Mutating a minibinder against an XRE family transcriptional regulator

We begin with a helical minibinder of 65 residues that has no reliably predicted way of sitting on its target, an XRE family transcriptional regulator.

The target's sequence: MVVQFRNLTTTWHDPIDQWPYEAVVTTIERGLVADWQPIVKDIRRRPFGRIASYVAHYAKAPDDDAAAAFFSEALRRARADQEDSERDEVIKRIRLAIESSKMSQGDFAKVVGTSASRLSTYLSGAVTPSATMLIRVENFAKKQD

The starting design: MDKFLVSLVKQFIKSLKKLPDEEARETASQLLSKFLKQAKTASKPERPPLLSILFDLFFAFFDDD

Co-folded model of the target and the binder:
Amino acid sequence: MVVQFRNLTTTWHDPIDQWPYEAVVTTIERGLVADWQPIVKDIRRRPFGRIASYVAHYAKAPDDDAAAAFFSEALRRARADQEDSERDEVIKRIRLAIESSKMSQGDFAKVVGTSASRLSTYLSGAVTPSATMLIRVENFAKKQD
Amino acid sequence: MDKFLVSLVKQFIKSLKKLPDEEARETASQLLSKFLKQAKTASKPERPPLLSILFDLFFAFFDDD
Repeated sequence: MVVQFRNLTTTWHDPIDQWPYEAVVTTIERGLVADWQPIVKDIRRRPFGRIASYVAHYAKAPDDDAAAAFFSEALRRARADQEDSERDEVIKRIRLAIESSKMSQGDFAKVVGTSASRLSTYLSGAVTPSATMLIRVENFAKKQD
Repeated sequence: MDKFLVSLVKQFIKSLKKLPDEEARETASQLLSKFLKQAKTASKPERPPLLSILFDLFFAFFDDD
């Protein structure tokens, strides 16, 4: 990787997913807050990706400066949002499967091998089903269609 | 952060957005640098409001579409 990070005022020549750890740290530590934009955008889009892991490593000591505190908080928010979105998608897929089956929630629970109360916890988001349970739920709904 | 202070920051952001985009981003960048410096030296109780202002300004002017 050649040094091209001094051109952070417009568009970057290198895609951010090619940035080594040192490029991320240099951008954070330059003190030009506008130059943080590509990093913040990427961790919001991919909060468990490679750039996010670099940010997590940089921010390990959150009491050492305000930039570390900013990125620690930005990453925490991005990860929470992604996890909420994933949970909501699981709930949506179960709900659609039950709707497609044209069965009561209680009857659907029995045919996929769980209880009505356990299925209710899946629909509320209190408990996430196993991957095999989600597969079972969707496969049953497909057969009824 | 006080409801009055939050309202003032939002009104200030609104006023900045009336400027040409480059001028608004330059002004926002200068303010962000100042608030970052203040947050670095702030006492623990003062730091969260400064970080909140940093977040508001950053996402108003530097959170791309």

All structures and effects here come from computation, not from experiment. Every mutation is in the binder, and each mutant is compared with the parent sequence, the best design up to that point.

Do F59Y and D64Y loosen the binder's hold on the target? No, the predicted hold becomes firmer, and both mutations are kept. A defined pose appears, with the binder's third helix resting Tyr59 on target Val40, while its Tyr64 lies against target Gln37 and hydrogen-bonds to it through the binder's backbone. Either tyrosine could be responsible.

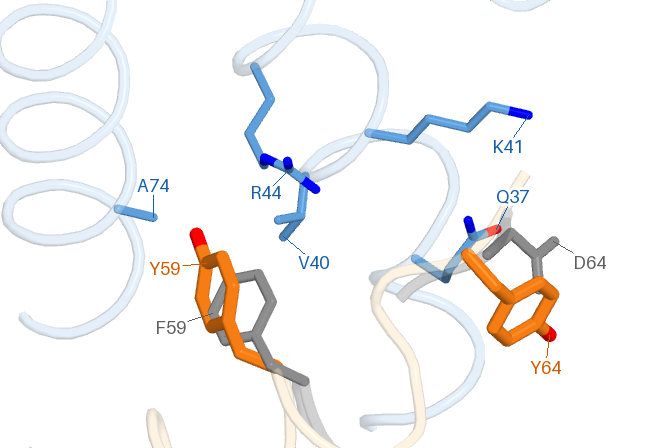
F59Y and D64Y near target Gln37 and Val40, with old side chains gray, new ones orange and target residues blue. In every panel, a dashed line is a polar contact in that particular model; the text counts only contacts that most of the models share.

Could you say whether F55I is a favourable change? Yes, it is predicted to be, and it joins the parent sequence. In the third helix, Ile55 touches target Phe70, Glu73, Ala74 and Arg77, just as phenylalanine does. The smaller, branched side chain may let the helix settle better, since binder Arg47 gains a salt bridge to target Asp63.

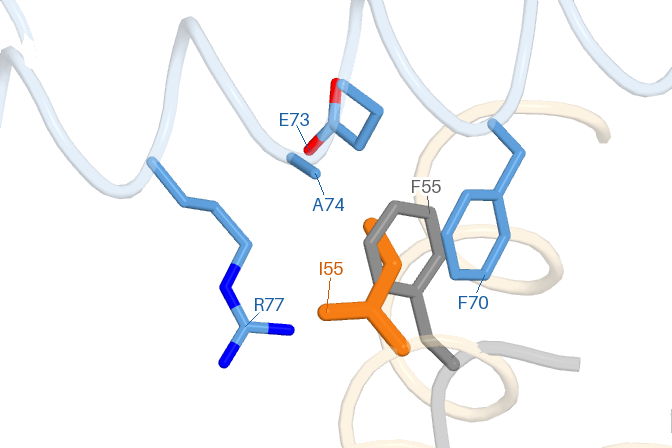
F55I among target Phe70, Glu73, Ala74 and Arg77.

Do D56Q and D65E reduce affinity? Yes, the computed affinity falls, so the parent sequence stands. Neutral glutamine cannot keep binder Asp56's salt bridge to target Arg77, a plausible cost. At the binder's tail, meanwhile, residue 65 switches its salt bridge from target Lys41 to Arg44.

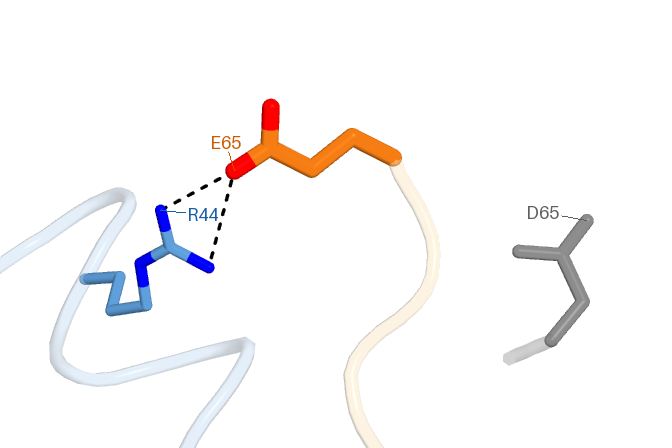
D65E beside target Arg44, with the old binder laid onto the new pose.

Would you say D56E with F62L hurts or helps? It hurts predicted binding, and we keep neither. Binder Glu56 still pairs with target Arg77, but binder Ser52 loses its backbone hydrogen bond to that arginine. Further along the helix, residue 62 moves from target Ala34 to Gln37 and Val40. Preserving charge and hydrophobicity need not preserve the fit.

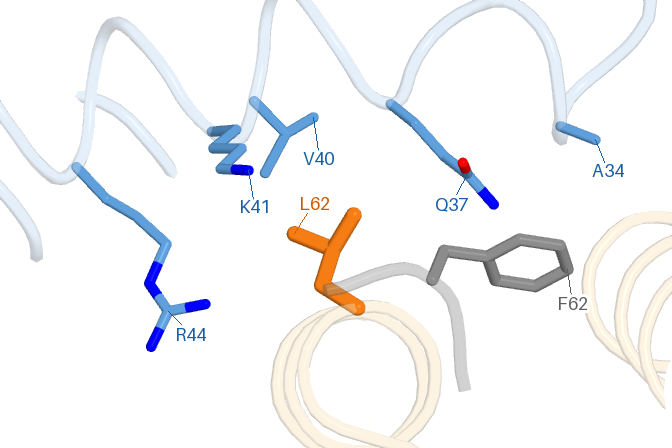
F62L near target Ala34, Gln37 and Val40.

What happens if we go with Y59F and F62W? Modelled binding gets much weaker, and the mutant is dropped. In the parent sequence, Tyr59 lies on target Val40 and Arg44, and Phe62 on target Ala34; now no dependable pose remains. The missing hydroxyl, the bulkier tryptophan or both may be at fault.

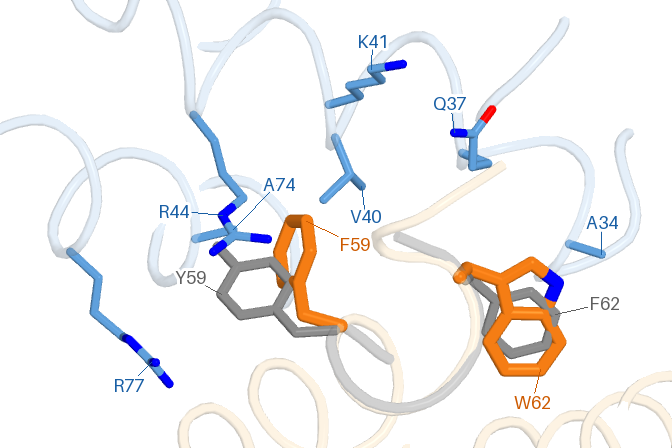
Y59F and F62W laid onto the earlier pose, near target Ala34, Val40 and Arg44.

May I ask whether L32V and R47K weaken the hold? Yes, the predicted hold is reduced, and neither stays. Valine, shorter than the second helix's Leu32, no longer reaches target Val33. Lysine keeps binder Arg47's charge but not its salt bridge to target Asp63, and the binder moves.

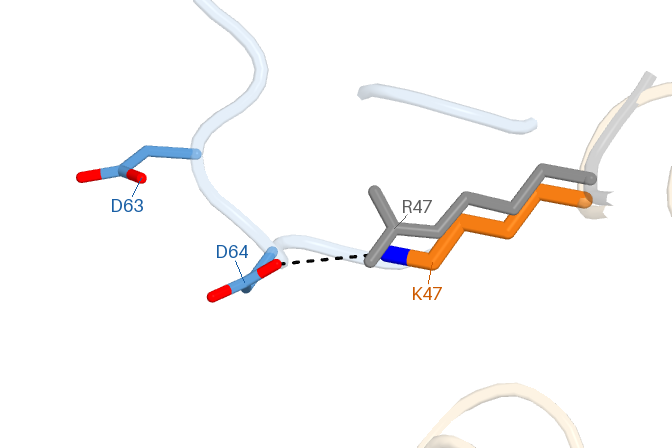
R47K near target Asp63 and Asp64.

Is L36F with F58L a favourable change? No, it is predicted to be strongly unfavourable, and we set it aside. On the second helix, Phe36 keeps leucine's contact with target Trp36 and trades Phe70 for Val33, Ala66 and Ala67. Binder Phe58 spans target Val33, Trp36, Gln37, Val40 and Phe70, whereas leucine retains only Val33 and Phe70. Binder Arg47 also loses its salt bridge, and these losses may outweigh the gains.

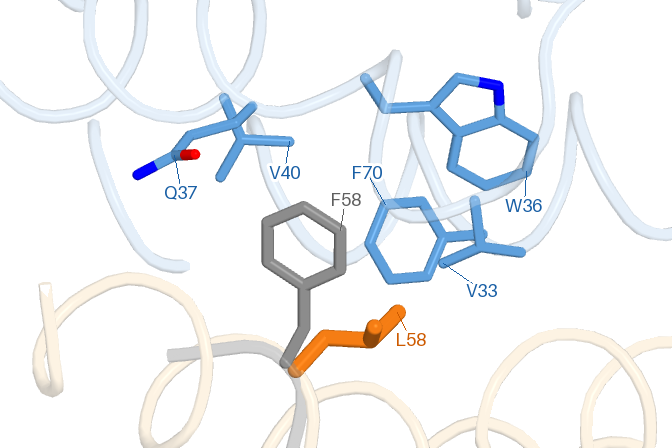
F58L among target Val33, Trp36, Gln37, Val40 and Phe70.

Does F58L reduce affinity when paired with S29M? No, the pair raises predicted affinity, and both are carried forward. Binder Leu58 sits on target Val40 and Phe70. In the second helix, Ser29 only grazes the target, and methionine finds no lasting partner. The binder repositions, bringing its Phe4 onto target Trp36 and Ala66, which may explain what the mutated residues' own contacts do not.

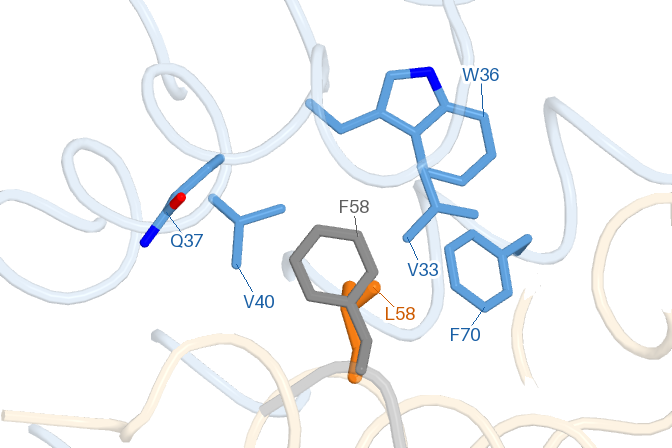
F58L with target Val40, Phe70 and their neighbours.

Tell me, do Q11D and Y59G hurt or help? They hurt badly in the prediction, and are discarded. The first helix's Gln11 hydrogen-bonds to the backbone of target Val33, and binder Tyr59 covers target Val40, Arg44 and Arg77. With both replaced, no clear pose emerges. Glycine offers no side chain for packing and may also destabilize the helix.

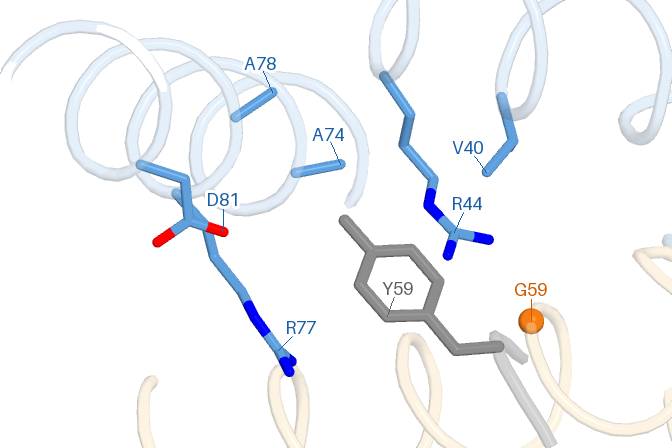
Y59G near target Val40, Arg44 and Arg77.

What becomes of binding with D56N and F62V? It is predicted to get far weaker, so the parent sequence stays. Binder Asn56 offers target Arg77 a hydrogen bond in place of a salt bridge. Binder Phe62 covers target Val33, Trp36, Gln37 and Val40, while valine, in an altered pose, meets just Gln37 and Lys41. Lost charge and lost bulk could both matter.

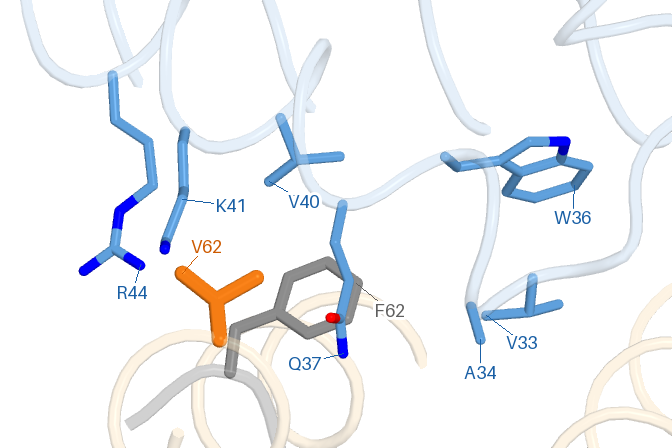
F62V near target Val33, Trp36, Gln37, Val40 and Lys41.

Do E46W and P48L lessen the binder's grip? Yes, the modelled grip is greatly reduced, and neither is kept. Both sites, early in the third helix, previously just brush the target. Now Trp46 lies on target Ala66 and Ala69 and hydrogen-bonds to the backbone of target Asp63, while Leu48 meets target Glu73. Although binder Ser52 leaves that glutamate, the contacts do not explain so large a fall.

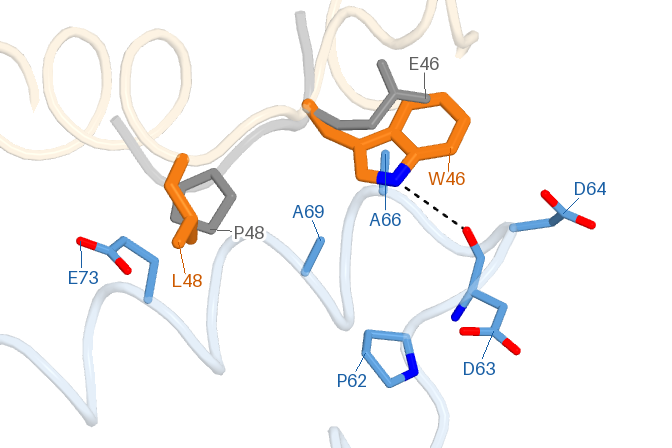
E46W and P48L near target Asp63, Ala66, Ala69 and Glu73.

Would you call D2N with L51Q favourable? No, the prediction is highly unfavourable, and we drop the pair. Binder Asp2, in a loop, touches target Ala66, and the third helix's Leu51 rests on target Ala69, Phe70 and Glu73. The mutant has no settled pose, perhaps because polar glutamine suits that largely nonpolar patch poorly.

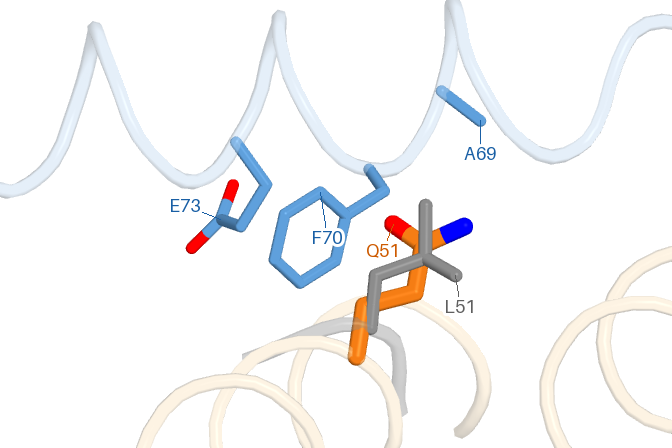
L51Q beside target Ala69, Phe70 and Glu73.

Does L51Q lower affinity alongside E46L? Yes, expected affinity drops sharply, and the parent sequence remains. Again the binder cannot be placed reliably. Its Glu46 only skims target Ala69, so suspicion falls on the shared L51Q, though that mutation is not tested alone.

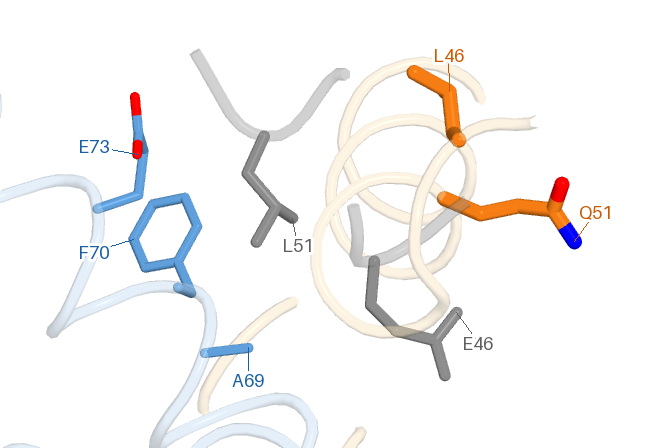
L51Q and E46L laid onto the earlier pose, near target Ala69, Phe70 and Glu73.

Do S33Q and L36F hurt or help? They help predicted binding, and both enter the parent sequence. Two second-helix positions without steady partners now engage: Gln33 lies on target Leu32 and hydrogen-bonds to the backbone of target Val33, and Phe36 nestles among target Val33, Trp36, Ala66 and Ala67. The binder shifts, its Phe4 leaving target Trp36 and Ala66 as its Met29 reaches target Ala34 and Gln37. Notice that L36F and F58L, costly together earlier, now coexist, so their value seems to depend on the surrounding sequence.

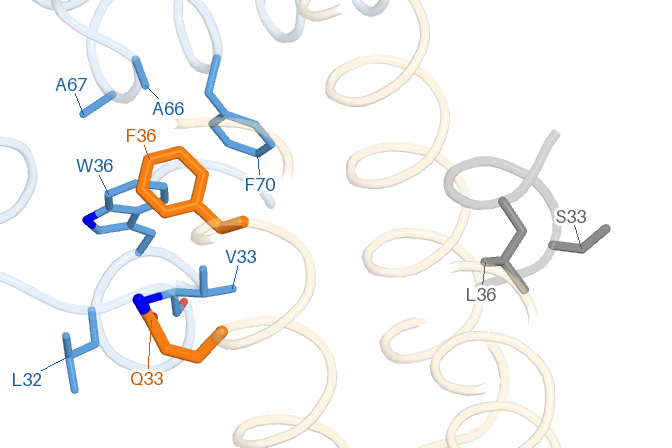
L36F and S33Q near target Leu32, Val33, Trp36 and Ala66, with the old binder laid onto the new pose.

Do M29L and Q33E slacken the hold? Yes, the computed hold is far weaker, and both are rejected. Neither new side chain stays in touch with the target, so the hydrogen bond to target Val33 and the packing on Ala34 and Gln37 disappear. Binder Phe36 also leaves target Val33 and Trp36, suggesting that the second helix's contacts support one another.

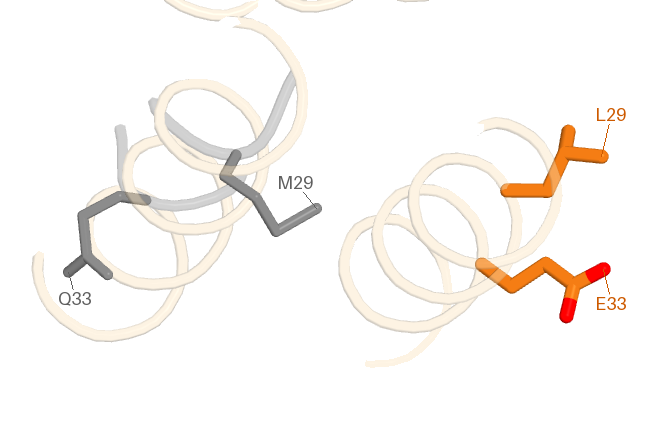
M29L and Q33E, with the old binder laid onto the new pose and no target residue close enough to draw.

Could you tell me whether Q33L with Y59T is favourable? No, it is modelled as very unfavourable, and goes no further. Binder Leu33 lacks glutamine's amide and loses its contacts. Binder Thr59 keeps target Arg44 but, unlike tyrosine, misses Arg77. The pose changes too, and either mutation may be the cause.

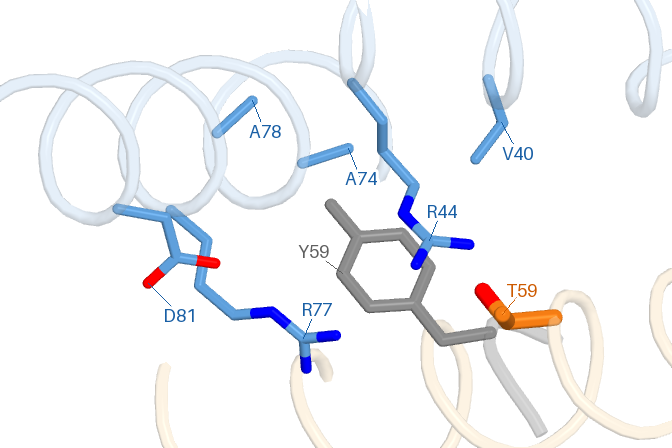
Y59T near target Val40, Arg44 and Arg77.

Does K44M reduce affinity? Yes, predicted affinity falls steeply, so lysine stays. Early in the third helix, binder Lys44 forms a salt bridge with target Asp64, which uncharged methionine cannot make. Binder Met29 and Leu32 also come away, so this charge pair probably helps fix the whole pose.

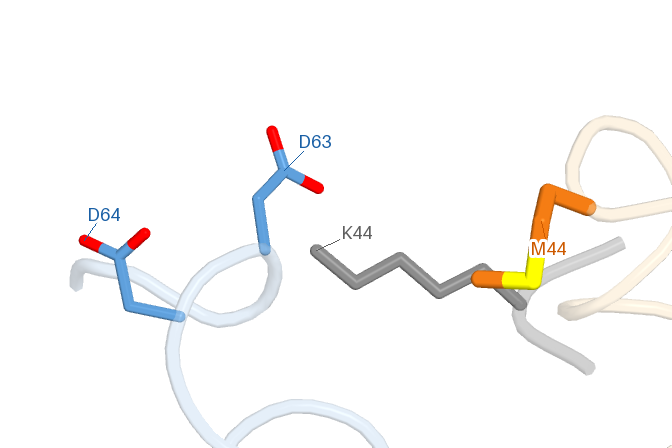
K44M near target Asp63 and Asp64.

What happens if we choose L58D and F62I? Predicted binding gets much weaker, and neither is adopted. Binder Ile62 keeps phenylalanine's partners, target Gln37, Val40 and Lys41. Asp58, however, hardly reaches target Val33 and Val40, where leucine rests. A charge facing this hydrophobic surface is the likelier culprit.

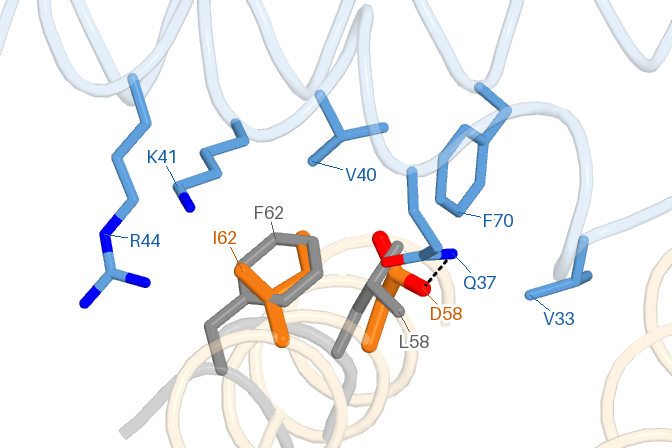
F62I and L58D near target Val33, Gln37, Val40 and Lys41.

The best design overall carries S29M, S33Q, L36F, F55I, F58L, F59Y and D64Y. It is predicted to bind far better than the start, through a confidently modelled interface.

Its sequence: MDKFLVSLVKQFIKSLKKLPDEEARETAMQLLQKFFKQAKTASKPERPPLLSILIDLLYAFFDYD

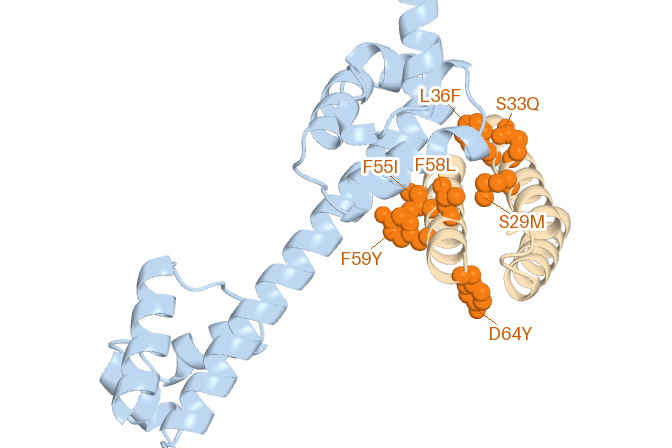
The whole final complex, with the target pale blue, the binder pale orange and side chains that differ from the start as orange spheres.

So what does this target want from a binder? The predictions favour a hydrophobic face built from two helices. On the binder's third helix, aliphatic Leu51, Leu54 and Ile55 gather around target Phe70, Leu58 covers target Val33 and Val40, and aromatic Tyr59 and Phe62 lie along target Arg44 and Arg77, and Gln37, Val40 and Lys41, respectively. On the second helix, Phe36 brings a ring to target Trp36, Met29 and Leu32 add nonpolar packing, and Gln33 supplies an amide for the target's backbone.

Around that face, the predictions favour matched charges and polar contacts: binder Lys44 with target Asp64, binder Asp56 and Ser52 with target Arg77, and binder Asp63 with target Arg44. They argue against polar residues at binder positions 51 and 58, neutral ones at 44 and 56, and replacing Gln33, Tyr59 or Phe62. Only Ile55 and Lys44 have the support of single mutations; the other preferences are inferred from paired mutations and modelled contacts.